# Changing a nanobody against an LtfC/p132/Gp6 beta-sandwich protein

The target was an LtfC/p132/Gp6 beta-sandwich domain-containing protein, possibly just one domain of it: MTATWRKQEPDVIPLTLWAGEDFVRELVFDGLVGGIPADSTITLKLFDGTGPDAAEIGSWPASIVGTDVKWSVDHAVADAIPTPGGYRLMMTVPNPGTPSNPTVERCLALGKLVRK

The starting binder was a nanobody (VHH) of 120 residues: QVQLQESGGGLVQPGGSLRLSCAASGSISKIFIMGWYRQAPGKQREQVATITSNGRAKYADSVKGRFTISRDNAKNTVYLQMNSLKPEDTAVYYCNALYETPSGDTENSWGQGTQVTVSS

A model of the two together, with the target as the first chain:
């Protein structure tokens, strides 16, 4: 008999910033029963590298309306982020009834941050 | 709103030194990156040096070995020590901060600039 742990792994995919452009993106959420729970957050966290010692160099929370998850970041802010680097797409979900762990955090995606 | 206040500019002879300071104030959760940029007349603004919250510095090639950036996180202040100054370093020097607002967003703020003139 073999036991295994089940975990949804984050997607590993590069994120491209286009020089001089506003960062306009949307995340397509499907397959979720009941949609995105109320008071959830989804944030792009940006880092100066992909390793464990990387410094956070930006935080871009998404706008969430129903299942619509969108970013619109002014190019003046986006152009200021140094590259190459890394990112993590982090989701928090309220965990009511668990005072020792009031939110559940999940990494939905991570990868290299590049500029073209 | 974050305000950046530069100081330390001035007139200096070639080979001299200046130390620039820039203090950030206002509604800040944390500062991701602080840095110095410069703009000479008729030229585009260029990056001189930047420093992350964990002390990683980057420098323009034209200033490596002559300029040193440092940061006091407790005071939200960045410094630029400029040694062996040359006439081509003459410019308005601008402080920049990339910071997290209380709402968790990222904002970019610029100082008013301080003039550095290197002339005999």
């Amino acid at each position: 008999m073999t036991a295994t742990w089940r975990k949804q792994e984050p997607d590993v995919i590069p994120l491209t910033l286009w020089a001089g452009e506003d960062f306009v993106r949307e995340l397509v959420f499907d397959g979720l029963v009941g949609g995105i729970p109320a008071d959830s957050t989804i944030t792009l966290k940006l880092f100066d590298g992909t390793g464990p010692d990387a410094a956070e160099i930006g935080s871009w929370p998404a706008s969430i309306v129903g299942t619509d998850v969108k970013w619109s970041v002014d190019h003046a802010v986006a152009d200021a982020i140094p590259t190459p680097g890394g990112y993590r797409l982090m989701m928090t979900v309220p965990n009511p009834g668990t005072p020792s762990n009031p939110t559940v955090e999940r990494c939905l995606a991570l990868g290299k941050l590049v500029r073209k | 709103q974050v305000q950046l206040q530069e100081s330390g500019g001035g007139l200096v002879q070639p080979g001299g030194s200046l130390r620039l300071s820039c203090a950030a104030s206002g509604s800040i959760s944390k500062i991701f990156i602080m840095g110095w940029y410069r703009q000479a007349p008729g030229k585009q603004r260029e990056q001189v040096a930047t420093i992350t919250s964990n002390g990683r510095a980057k420098y323009a090639d034209s200033v490596k070995g002559r300029f040193t950036i440092s940061r006091d996180n407790a005071k939200n202040t960045v410094y630029l020590q400029m040694n062996s100054l040359k006439p081509e370093d003459t410019a308005v020097y601008y402080c920049n901060a990339l910071y997290e607002t209380p709402s968790g967003d990222t904002e970019n703020s610029w100082g008013q600039g301080t003039q550095v003139t290197v002339s005999s």

Numbering runs sequentially along each chain and follows no antibody scheme. All structures and binding effects here, however plausible, were computed and not measured.

The site on the target combined a strand (I57 to P61), helical residues (A76, V77, D79, A80) and loop residues (D48, G49, D53 to E56, I81 to P84). The binder met it with all three of its complementarity-determining regions (CDRs). CDR1 lay near the start of the strand, CDR2 faced the acidic loop residues, and CDR3 reached both strand and helix. Each round made one change to the running best, initially the starting binder.

## Round 1: F32Y

With F32Y, the binder was predicted to hold the target much less firmly. In CDR1, F32 had packed against the target's E56, I57 and G58, whereas the tyrosine variant could not be placed reliably. Tyrosine adds only a hydroxyl, so the ring may have had little room for a polar extension.

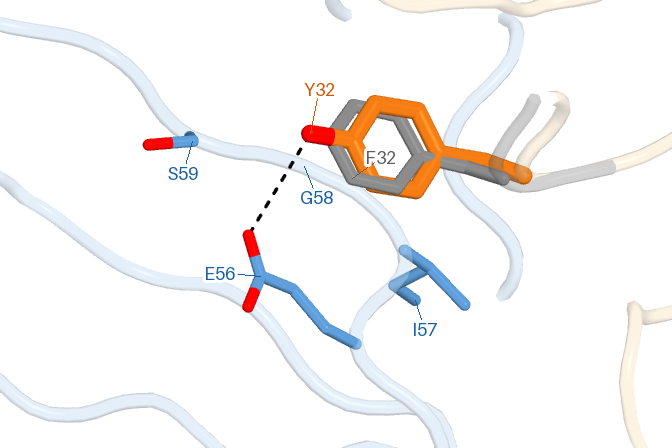
F32Y beside target residues E56, I57, G58 and S59, with the old side chain gray, the new one orange and the target's residues blue. Dashes in these pictures mark polar contacts in a single prediction; the text counts only contacts that most of the models share.

## Round 2: G104F

G104F, in the binder's CDR3, had a roughly neutral influence on predicted binding. Both glycine and phenylalanine formed a backbone hydrogen bond to the target's S59. The ring found no additional partner, which probably explained why it brought no gain. The running best kept G104.

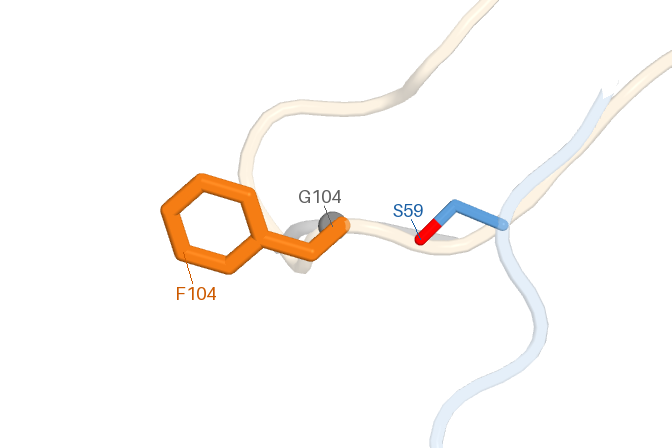
G104F shown with target residue S59.

## Round 3: L98K

For the L98K variant, predicted binding deteriorated sharply. The CDR3 leucine had rested on A80 of the target's helix, and lysine left the complex without a dependable model. A methyl side chain offers nothing to compensate a charge, so lysine was probably ill suited to this surface.

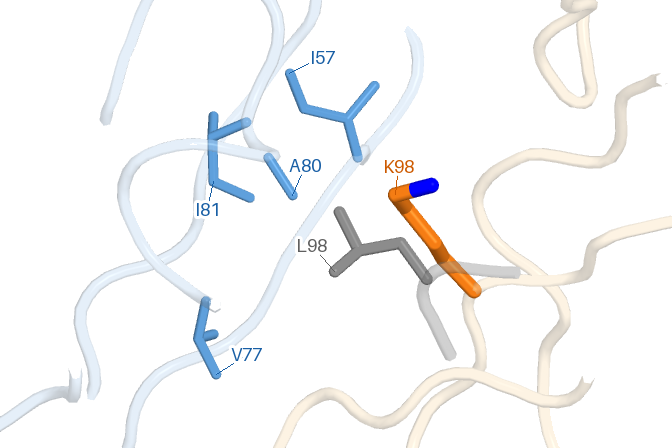
L98K shown with target residues I57, V77, A80 and I81.

## Round 4: I33W

Carrying I33W, the modelled complex appeared far less stable than the running best. I33, in CDR1, had touched both I57 and P82 of the target, bridging strand and loop. No trustworthy arrangement emerged with tryptophan, whose double ring may have been too bulky for that space.

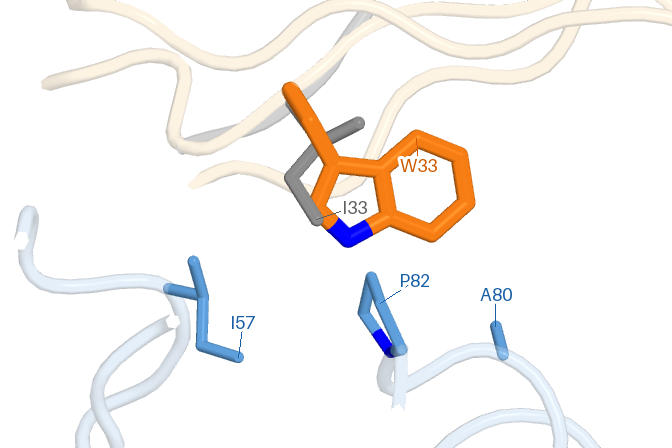
I33W shown with target residues I57, A80 and P82.

## Round 5: G104H

For G104H, predicted binding was lower. The backbone hydrogen bond from position 104 to the target's S59 disappeared, and histidine only grazed S59 and P61. The binder's T106 also lost its backbone pairing with S59, L98 left the target's A80, and E100 moved away from the target's like-charged E56. Since phenylalanine had been tolerated, size alone was an unlikely cause; the polar ring may have shifted CDR3.

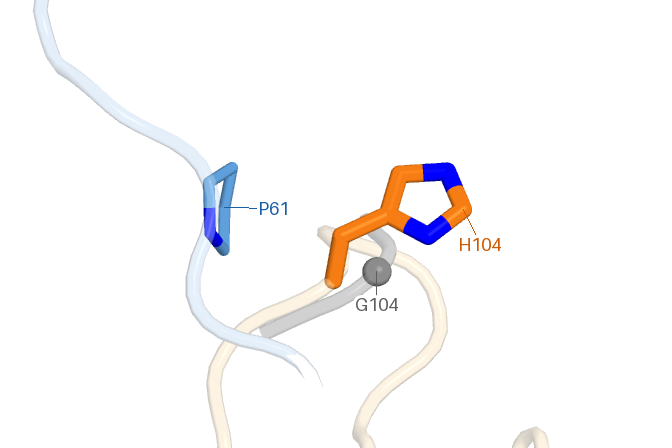
G104H shown with target residue P61.

## Round 6: F32V

The calculations for F32V suggested much poorer binding. Phenylalanine's packing across the target's E56 to G58 gave way to an uncertain placement of the binder. Valine is nonpolar but short, and probably could not cover that stretch. Glycine leaves a strand's backbone exposed, a surface that a flat ring can suit well.

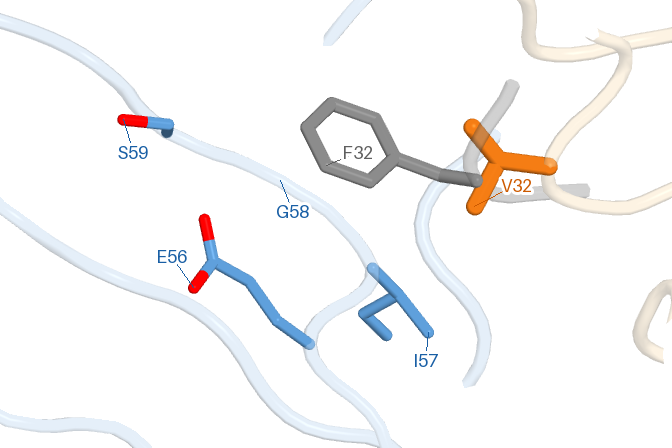
F32V shown with target residues E56, I57, G58 and S59.

## Round 7: F32H

With F32H, the binder's predicted hold on the target was far weaker. Histidine kept a flat ring at the position facing the target's E56, I57 and G58, yet gave no reliable complex. Together, the three replacements suggested that this position needed both the shape and the nonpolar character of phenylalanine.

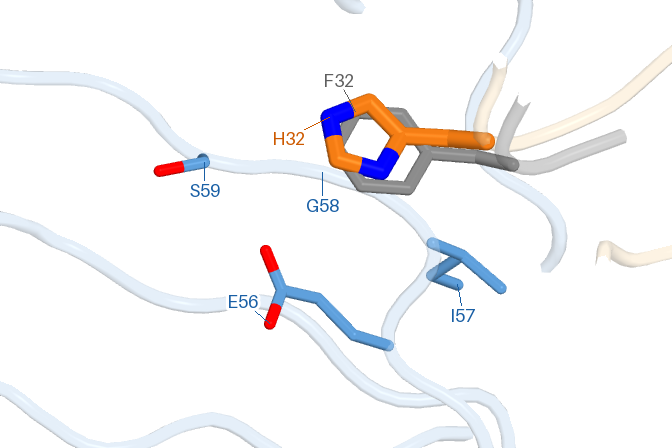
F32H shown with target residues E56, I57, G58 and S59.

## Round 8: N108T

N108T, within CDR3, disfavored binding in the prediction. Asparagine had hydrogen-bonded to the backbone of the target's A76, while threonine merely brushed A76, V77 and A80. The binder's G104 and T106 each lost a backbone hydrogen bond to the target's S59 as well. The short, branched side chain may have unsettled the loop's fit against the strand.

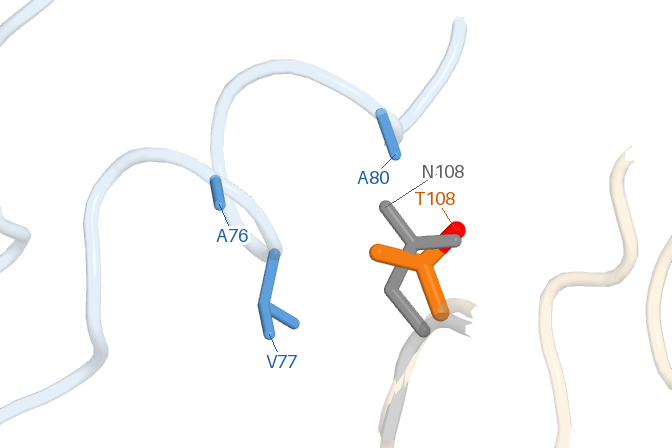
N108T shown with target residues A76, V77 and A80.

## Round 9: N108M

For the N108M variant, predicted binding improved greatly. Methionine also gave up the hydrogen bond to the target's A76 and made only light contact with A76, V77 and A80, but this time the bonds to S59 survived. In CDR2, the binder's T52 gained a hydrogen bond to the target's D48 and packing against D48 and I57.

A flexible, nonpolar side chain may have suited the helix and let the whole binder settle better, although its own slight contacts did not explain so large a gain. N108M was carried forward into the running best.

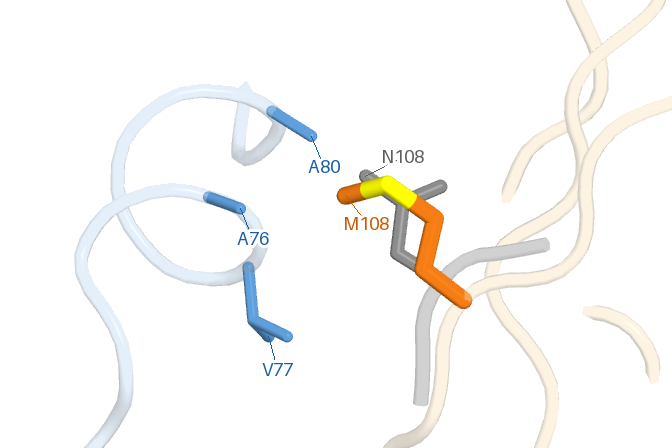
N108M shown with target residues A76, V77 and A80.

## Round 10: K58T

Carrying K58T, the modelled complex appeared about as stable as the running best. The CDR2 lysine had packed on the target's P82 and hydrogen-bonded to the backbone of T83. Threonine scarcely reached P82, but the binder's I33 picked up the target's I81. Either that compensated or the lysine's contacts had mattered little. K58 stayed in the binder.

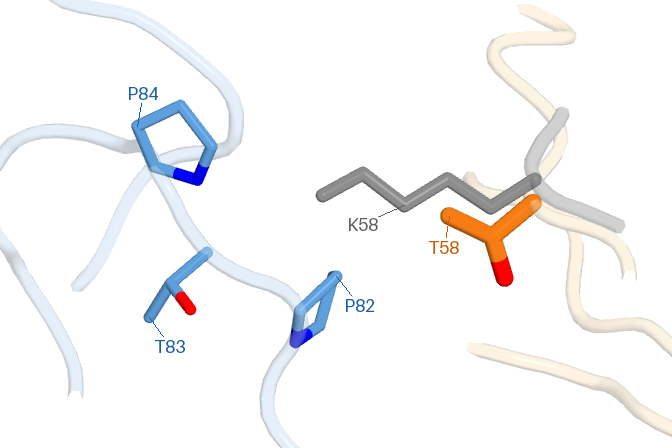
K58T shown with target residues P82, T83 and P84.

## Round 11: D105L

For D105L, computed binding was much lower. In CDR3, aspartate had lain against the target's P61, whereas leucine made no lasting contact. The binder's G104 and T106 lost backbone hydrogen bonds to the target's S59, and L98 lost its packing on A80. Aspartate often supports turns, so it may have helped shape the loop for its neighbors.

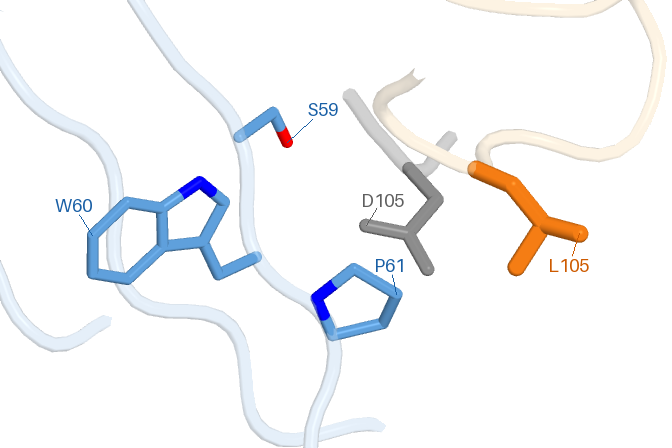
D105L shown with target residues S59, W60 and P61.

## Round 12: E100R

The calculations for E100R suggested essentially unchanged binding. The CDR3 glutamate had sat close to the target's E56, an apparent repulsion that arginine replaced with a salt bridge. Charge interactions near solvent are often weak, and E56 already had a partner in the binder's K30 in the starting model; either could explain the lack of benefit. The change was not kept.

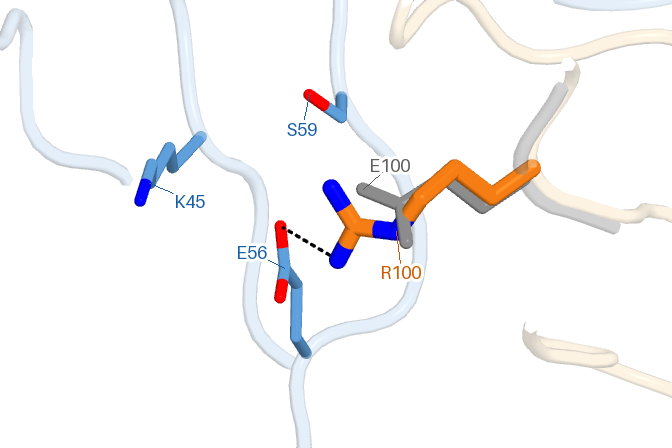
E100R shown with target residues K45, E56 and S59.

## Round 13: L98Y

With L98Y, the binder was expected to grip the target far less firmly. In the running best, leucine packed against the target's A80 and I81, but with tyrosine no convincing complex was found. Taken with L98K, this pointed to a nonpolar spot that accepted long, polar-tipped side chains poorly.

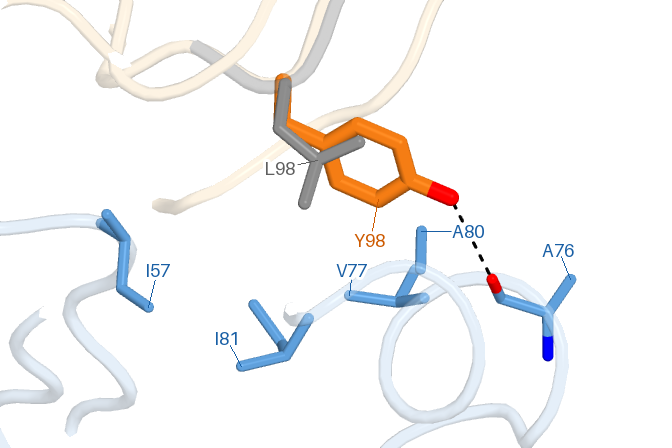
L98Y shown with target residues I57, A76, V77, A80 and I81.

## Round 14: D105Y

D105Y, in the binder's CDR3, was predicted to disfavor binding. Tyrosine packed on the target's P61, as aspartate had, so the contacts did not explain the decline. Aromatic rings often pair well with proline, which may be why it fared less badly than leucine. Both results fitted a role for aspartate beyond simple packing.

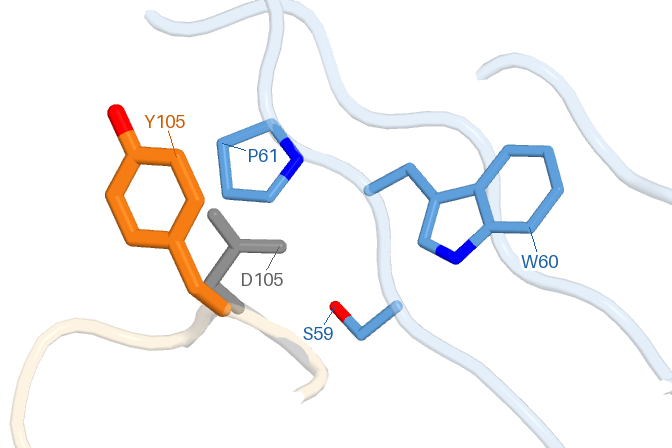
D105Y shown with target residues S59, W60 and P61.

## Round 15: I33Q

For the I33Q variant, modelled binding deteriorated severely. Glutamine retained isoleucine's contact with the target's P82 but lost I57. In CDR2, the binder's T52 also came away from I57, and K58 lost its hydrogen bond to the target's T83 backbone. A longer, polar side chain probably disrupted the nonpolar packing around I57.

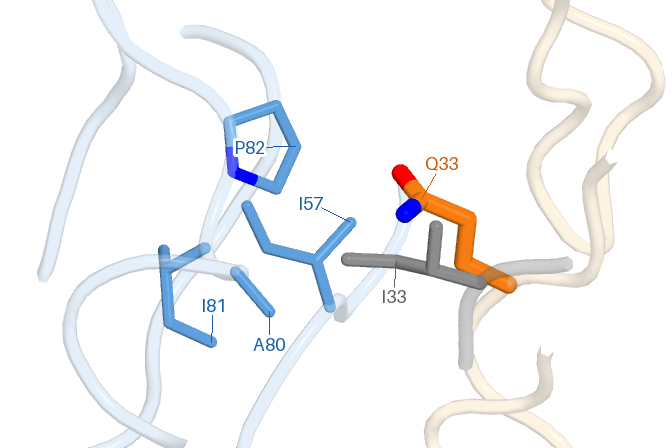
I33Q shown with target residues I57, A80, I81 and P82.

## Round 16: I33F

Carrying I33F, the predicted complex appeared much less stable than the running best. Phenylalanine kept the target's I57 and P82 and added A80 and I81, while the binder's M108 also gained A80. However, the binder's L98 lost A80, G104 lost its bond to the target's S59, and E100 drew away from the target's E56. The ring seemed to win its extra contacts by displacing CDR3.

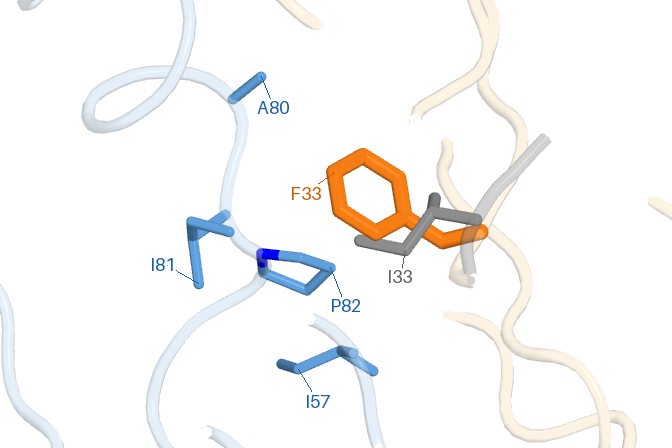
I33F shown with target residues I57, A80, I81 and P82.

## Round 17: T52Y

For T52Y, expected binding was lower. Tyrosine preserved threonine's packing on the target's D48 and I57 and reached P82, but gave up the hydrogen bond to D48. The rest of CDR2 suffered too: N54 and K58 lost hydrogen bonds to the backbone of the target's D53 and T83, respectively, and R56 stopped packing on D48. The large ring may have pushed the loop out of position.

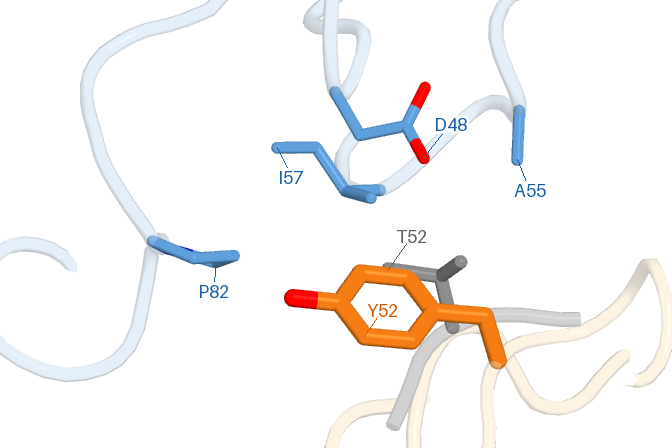
T52Y shown with target residues D48, A55, I57 and P82.

## Round 18: I33V

The calculations for I33V suggested better binding. Valine, one carbon smaller than isoleucine, still packed on the target's I57 and P82, and the binder's K58 gained packing on the target's T83. Given the losses with tryptophan, phenylalanine and glutamine, a compact, nonpolar side chain probably allowed a closer fit. I33V joined N108M in the running best.

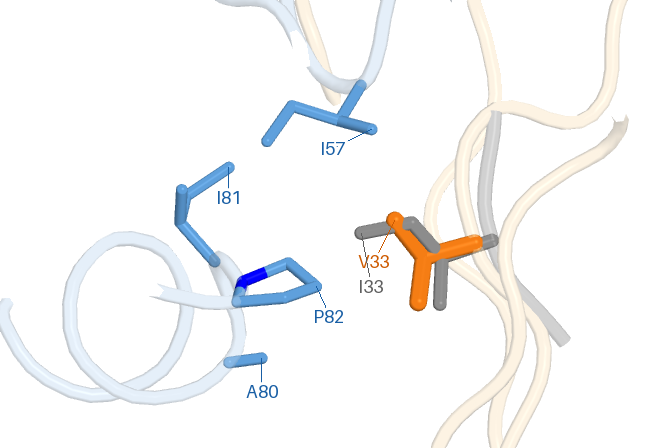
I33V shown with target residues I57, A80, I81 and P82.

## The final design

The best design overall was I33V+N108M: QVQLQESGGGLVQPGGSLRLSCAASGSISKIFVMGWYRQAPGKQREQVATITSNGRAKYADSVKGRFTISRDNAKNTVYLQMNSLKPEDTAVYYCNALYETPSGDTEMSWGQGTQVTVSS

It was predicted to bind far better than the starting nanobody, with a confidently modelled interface in which the binder's M108 now packed on the target's A76.

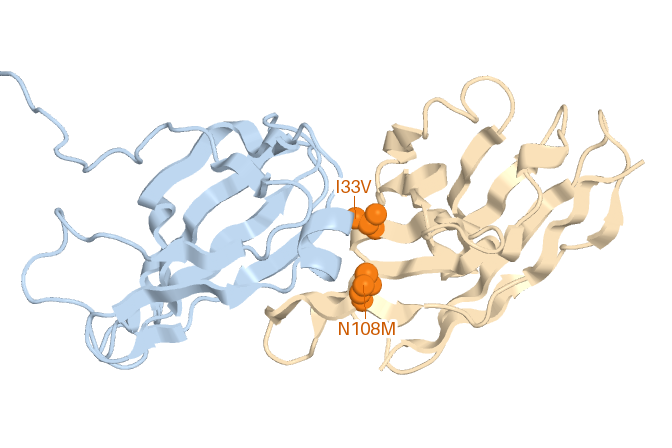
The whole final complex, with the target pale blue, the binder pale orange and the side chains that differ from the start as orange spheres.

## What this target wants from a binder

The predictions favored a closely fitted nonpolar center. On the binder, that meant phenylalanine at 32 over the target's E56 to S59, valine at 33 against I57 and P82, leucine at 98 against A80 and I81, and methionine at 108 beside A76.

Polar contacts framed that center. The binder's small T52 hydrogen-bonded to the target's D48, supported by N54 and R56 along the same loop, and its K30 paired with the target's E56. In CDR3, G104 and T106 bonded to the target's S59, and aspartate was preferred at 105. Binder positions 58 and 100 each tolerated the one change tried, without gain.

The predictions argued against bulk at binder positions 33 and 52, polar groups at 32, 33 and 98, a shortened side chain at 32, and changes that loosened CDR3 from the target's strand. Extra contacts at one position did not pay when the neighboring loops lost their fit.